Target, a CoA-binding domain-containing protein: MQDLINEFISQKRFAIVGATDDPQKYGNEIFKNLRSRGYEVYPVNPRLKELEGSKCYPTLSDIPVKVDVVDIVVPPTVAEEVVKEAKRLGLECIWLQPGAESEAIVSFCQENGMKVVYNVCVMMN

Starting nanobody: QVQLVESGGGLVQAGGSLRLSCAASGSTSTIPEMGWYRQAPGKERELVAAINILYYNTYYADSVKGRFTISRDNAKNTVYLQMNSLKPEDTAVYYCAALDARDFYIYWGQGTQVTVSS

Numbering is sequential along each chain, not by an antibody scheme. The nanobody's CDR3 lies against the target's Gln24–Tyr26 stretch and a mostly nonpolar patch formed by Val73–Pro75 and Pro98–Ala100. CDR2 and nearby residues meet the target's Asn119–Met124 segment, while framework Arg45 forms a salt bridge with target Glu29. All structures and binding outcomes here are computed, not measured.

## Trial 1: Y59T/A101L

Tyr59 in CDR2 rests on target Met124, and Ala101 in CDR3 grazes target Pro98 and Gly99. Mutating both is predicted to be highly deleterious. No reliable complex emerges, so either the lost ring or the bulkier leucine could be responsible.

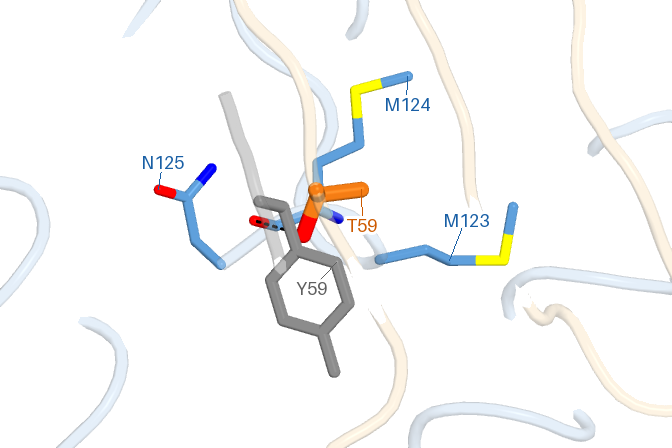
Y59T near target Met123, Met124 and Asn125, with the old side chain gray, the new one orange and target residues blue. Throughout, dashed lines are the polar contacts of just the one model drawn; the text goes by what most predictions agree on, which may be fewer bonds.

## Trial 2: N57Q/L99Y/F104D/I106V

Asn57 in CDR2 brushes target Val120. In CDR3, Leu99 touches target Tyr26 and Pro98, Phe104 covers the nonpolar patch, and Ile106 meets target Tyr26 and Glu29. The variant is expected to be a much weaker binder and cannot be placed reliably. A charged aspartate facing a nonpolar surface is a plausible, unisolated cause.

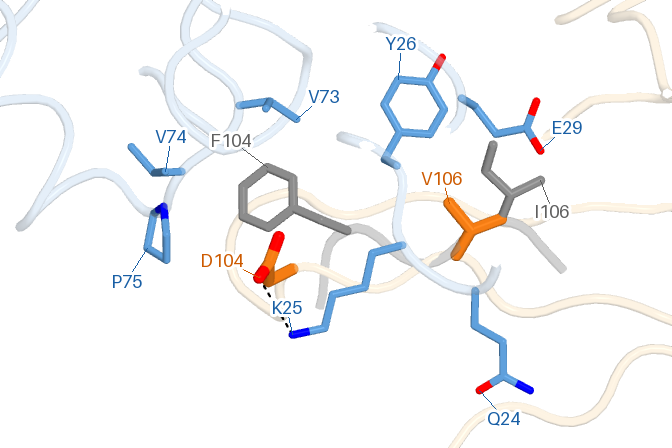
F104D and I106V with target Gln24–Tyr26, Glu29 and Val73–Pro75.

## Trial 3: L54S/L99V/A101S/F104M

Leu54 in CDR2 has no lasting target contact, while Leu99, Ala101 and Phe104 sit around target Tyr26 and the patch. Together the mutations are predicted to be beneficial, giving a new working design.

Ser54 stays free, Val99 keeps target Tyr26, and Ser101 settles against target Gly99. Met104 retains the backbone hydrogen bond to target Tyr26 and covers Val73–Pro75 and Gly99. Binder Asn57 gains a bond to the target's Asn119 backbone. Flexible methionine may fit better than a rigid ring, though this trial cannot apportion credit.

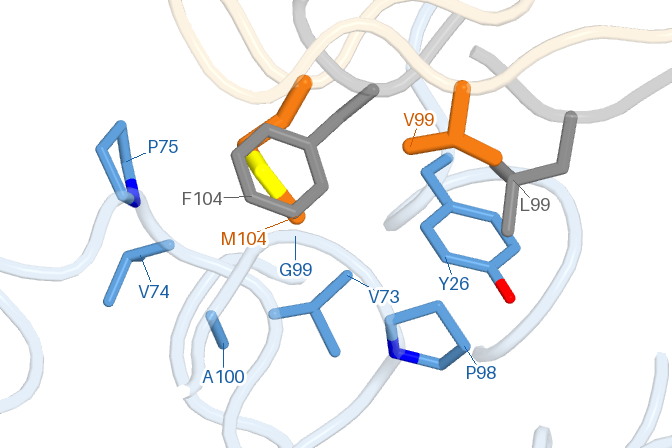
F104M and L99V with target Tyr26, Val73–Pro75 and Pro98–Ala100.

## Trial 4: Y59F/D103E

Tyr59 now hydrogen-bonds to the target's Asn119 backbone and touches Val120 and Met124; Asp103 in CDR3 skims target Lys25. The pair is predicted to be damaging. The pose shifts, with Phe59 against target Met124 and Asn125 and Glu103 still marginal. Losing the tyrosine hydroxyl may remove an anchor.

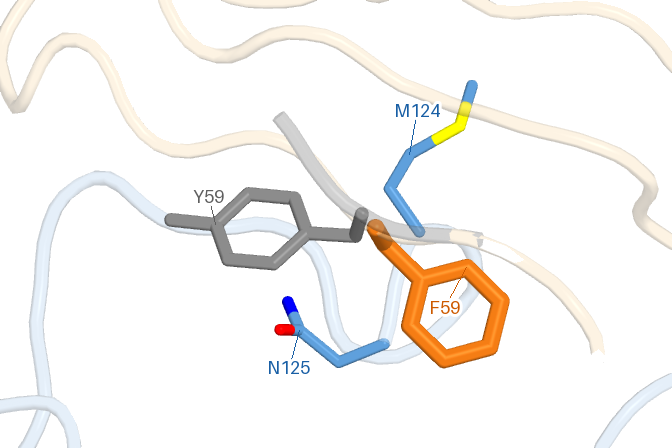
Y59F near target Met124 and Asn125, with the old binder laid onto the new pose.

## Trial 5: V99T

Val99 leans on target Tyr26. Threonine, similar in shape but polar, is predicted to be neutral, and valine stays. Thr99 keeps the contact, suggesting that a hydroxyl neither helps nor hurts here.

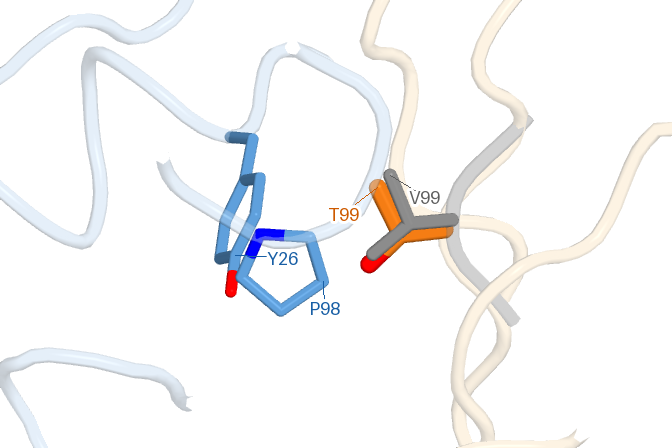
V99T beside target Tyr26 and Pro98.

## Trial 6: S101N/I106L

Ser101 touches target Gly99. Ile106 bonds backbone to backbone with target Gln24 and lies against Tyr26 and Glu29. This variant is expected to be a stronger binder and becomes the working design.

Both new residues keep those partners, so their own contacts do not explain the gain. A subtle reseating may: binder Tyr59 now bonds to the target's Cys121 backbone, and the Asp103 backbone to target Lys25.

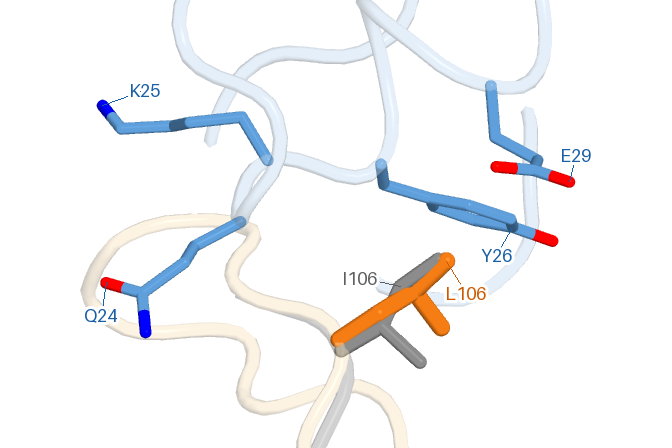
I106L with target Gln24–Tyr26 and Glu29.

## Trial 7: P32G/V99Y/N101M/L106H

Pro32 in CDR1 and Asn101 both touch target Gly99, while Val99 and Leu106 flank target Tyr26. The prediction is strongly deleterious. Gly32 loses contact, Tyr99 and Met101 reach target Pro98, and His106 keeps leucine's partners. The pose moves, perhaps because the larger side chains crowd the interface.

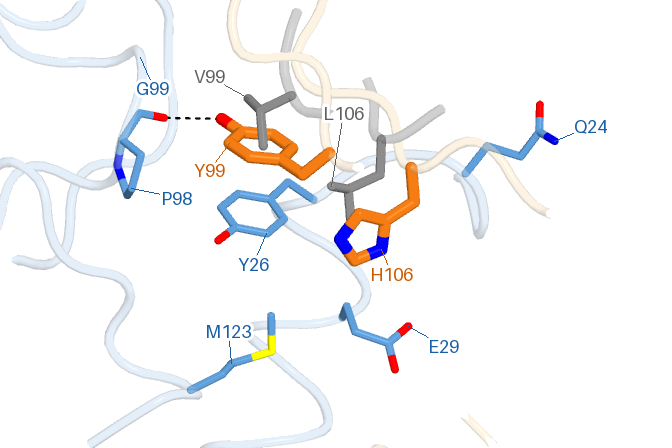
L106H and V99Y with target Gln24, Tyr26, Glu29, Pro98, Gly99 and Met123.

## Trial 8: M104L/Y105N

Met104 occupies the patch, and Tyr105 in CDR3 lies along target Gln24 and Lys25. A weaker binder is expected from this pair. Leu104 still covers the patch and Asn105 hydrogen-bonds to target Lys25, but binder Tyr59 loses target Cys121. Branched leucine may seat the loop differently, though neither mutation is tested alone.

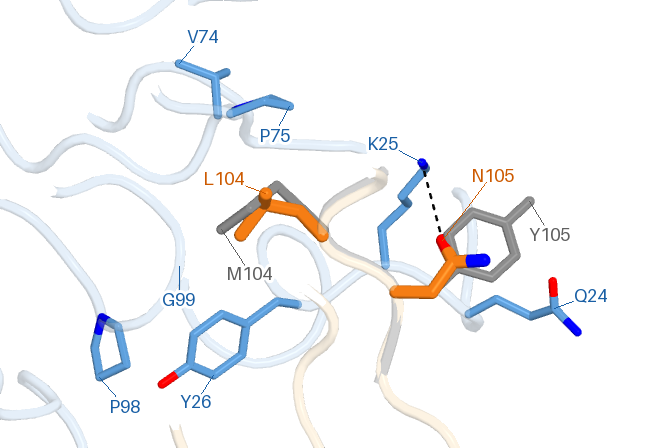
M104L and Y105N with target Gln24–Tyr26, Val74, Pro75, Pro98 and Gly99.

## Trial 9: N52G/Y59I/Y105T/L106W

Asn52 in CDR2 grazes target Glu101 and Asn119, Tyr59 holds target Val120, Cys121 and Met124, and Tyr105 and Leu106 follow the target's Gln24–Tyr26 stretch. The set is predicted to be severely damaging. With no dependable pose and both ends of the interface altered, the cause is unresolved.

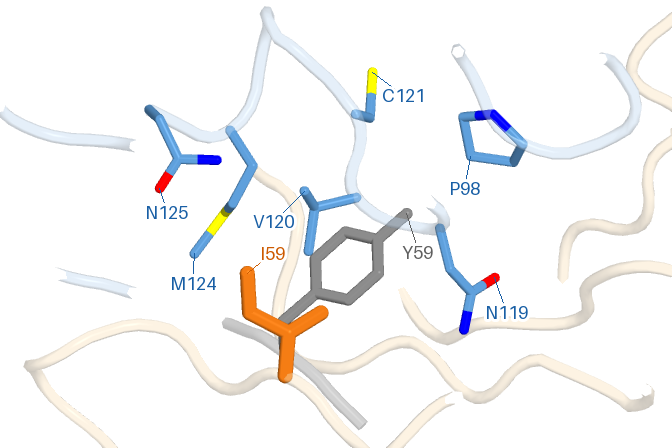
Y59I with target Pro98, Asn119–Cys121, Met124 and Asn125.

## Trial 10: Y59F/L106P

Tyr59 bonds to the target's Cys121 backbone, and Leu106 pairs with that of Gln24. Binding is expected to be far weaker, and the modelled arrangement is uncertain. Phenylalanine lacks the hydroxyl and proline the backbone NH, so both bonds could be lost.

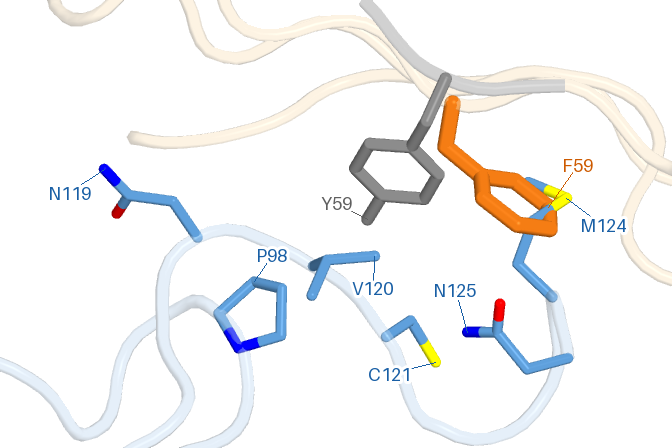
Y59F near target Pro98, Asn119–Cys121, Met124 and Asn125, with the variant laid onto the earlier pose.

## Trial 11: R102P

Arg102 in CDR3 makes only glancing contact with target Pro75. Proline here is predicted to be very deleterious, leaving no credible complex. So light a contact hardly explains that; more likely, proline's constrained backbone distorts the loop that presents Met104.

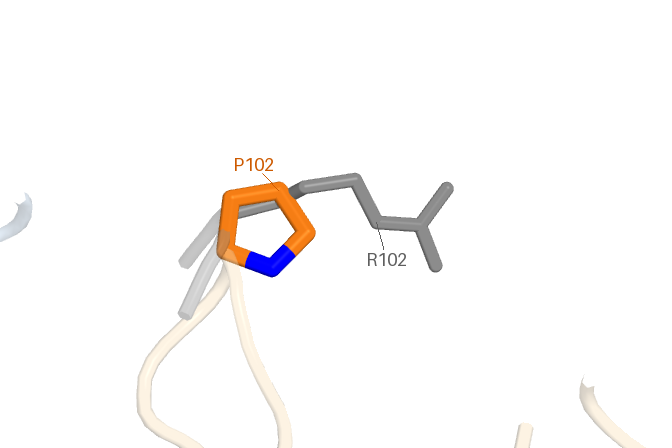
R102P, with no target residue close enough to be drawn.

## Trial 12: Y105T

Tyr105 rests against target Gln24 and Lys25. Threonine is predicted to be advantageous and joins the working design.

Thr105 hydrogen-bonds to target Lys25, which also gains a salt bridge with binder Asp103. Met104 adds packing against target Tyr26, and framework Glu44 bonds to target Ser36. The smaller side chain probably gives the lysine room for both partners. Trial 9 includes this same mutation, so a group's outcome can mask a useful member.

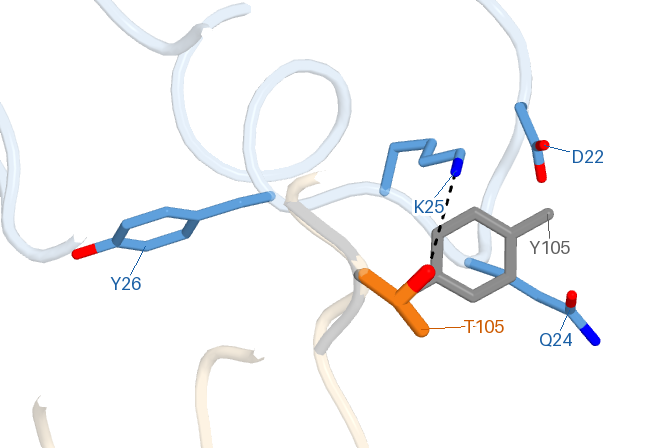
Y105T with target Asp22 and Gln24–Tyr26.

## Trial 13: Y59W

Tyr59 combines packing on target Val120, Cys121 and Met124 with its bond to the Cys121 backbone. With tryptophan, the design is expected to be a much weaker binder. Trp59 touches target Ile5, Val120 and Met124 but loses Cys121, and the Glu44 bond to target Ser36 disappears. Extra aromatic surface apparently cannot replace a well-placed hydroxyl.

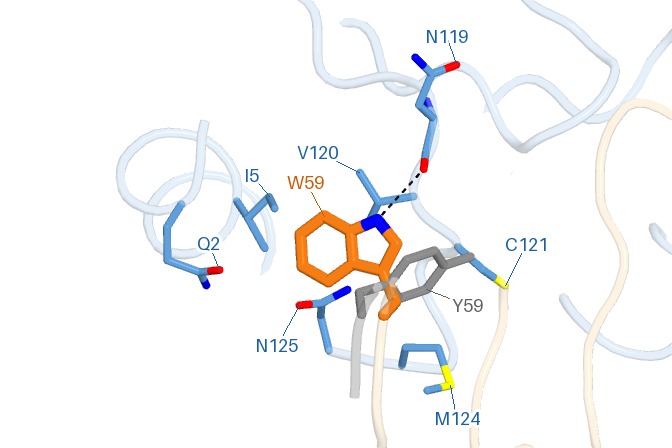
Y59W with target Gln2, Ile5, Asn119–Cys121, Met124 and Asn125.

## Trial 14: A50G/N52D/Y59H/R102H

Ala50 in CDR2 lightly touches target Met124, Asn52 target Glu101 and Asn119, and Arg102 target Pro75, while Tyr59 holds target Cys121. A large predicted loss follows. Gly50 loses contact, His102 stays peripheral, and His59 bonds to the target's Asn119 backbone instead. Asp52 puts negative charge beside target Glu101, so repulsion may compound the loss of the Cys121 bond.

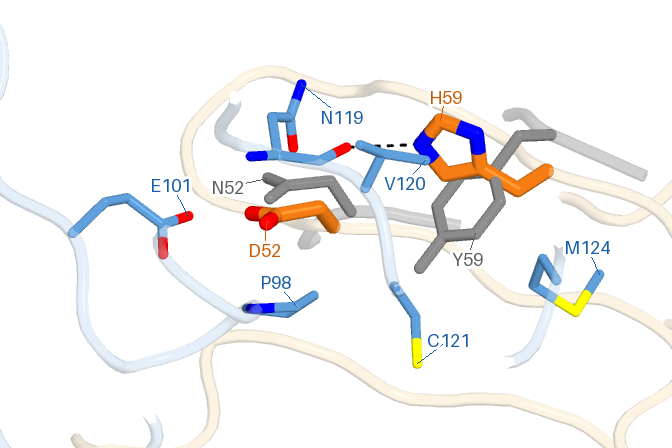
Y59H and N52D with target Pro98, Glu101, Asn119–Cys121 and Met124.

## Trial 15: N52I/Y55T/N57R/M104F

In CDR2, Asn52 and Tyr55 skirt target Asn119, and Asn57 bonds to its backbone; Met104 fills the patch. The combination is predicted to be strongly damaging. Ile52 reaches target Pro98 and Met124, Thr55 remains marginal, Arg57 trades the bond for contact with target Val120, and Phe104 extends to target Ala100. Several framework contacts vanish, suggesting a less favorable fit overall.

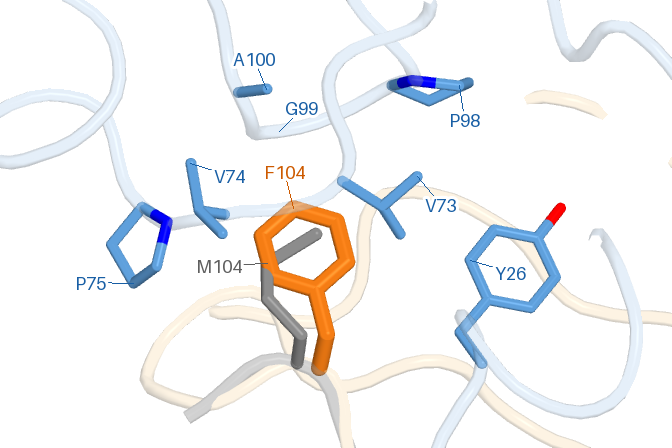
M104F with target Tyr26, Val73–Pro75 and Pro98–Ala100.

## Trial 16: M104F

Met104 contacts target Tyr26, Val73–Pro75 and Gly99. Restoring the original phenylalanine alone is predicted to be highly deleterious.

The ring adds target Ala100, yet binder Tyr37, Glu44 and Leu47 lose target Met123, Ser36 and Cys121 respectively, just as in trial 15. The rigid ring probably tilts the nanobody enough to loosen its framework. This mutation could account for trial 15, and the result supports a role for methionine in trial 3.

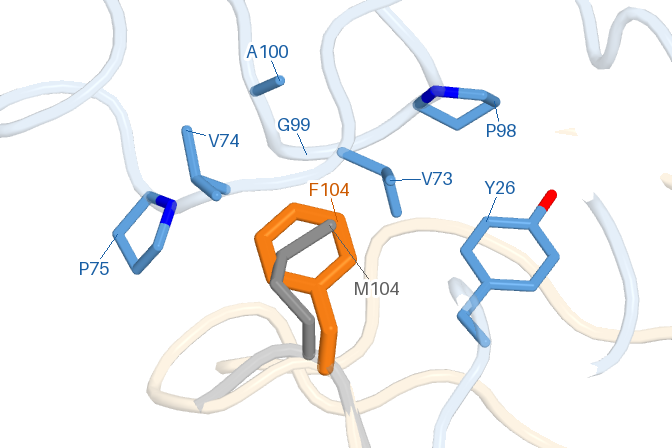
M104F among target Tyr26, Val73–Pro75 and Pro98–Ala100.

## What the predictions favor

The best design comes from trial 12 and carries L54S/L99V/A101N/F104M/Y105T/I106L. It has a confidently modelled interface and is expected to be a far stronger binder than the start.

Its sequence: QVQLVESGGGLVQAGGSLRLSCAASGSTSTIPEMGWYRQAPGKERELVAAINISYYNTYYADSVKGRFTISRDNAKNTVYLQMNSLKPEDTAVYYCAAVDNRDMTLYWGQGTQVTVSS

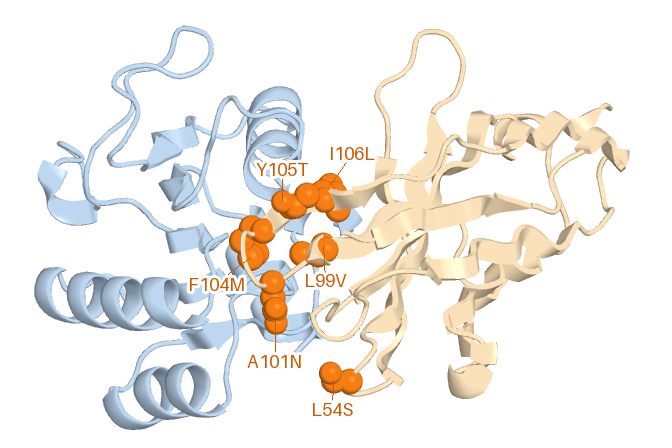
The final complex, with the target pale blue, the binder pale orange and side chains that differ from the start as orange spheres.

The predictions favor a CDR3 whose backbone pairs with target Gln24 and Tyr26 through binder positions 106 and 104. Flexible, nonpolar methionine at 104 suits the patch, and small, polar threonine at 105 works alongside Asp103 to engage target Lys25. Valine or threonine serves at 99. Asn101 and Leu106 are favored as a pair.

Across the site, the preferred residue at binder position 59 is tyrosine, which both packs and bonds to the target's Cys121 backbone. Every variant replacing it fares worse, although only tryptophan is tested alone. Asn57 holds the target's Asn119 backbone, and framework Tyr37, Glu44, Arg45, Leu47 and Trp108 complete the interface.

The clearest things to avoid are proline at 102, phenylalanine at 104 and tryptophan at 59. Grouped mutations also caution against aspartate at 52 or 104, tyrosine at 99 and proline at 106. Added local contact is not expected to help if it loosens the rest of the interface.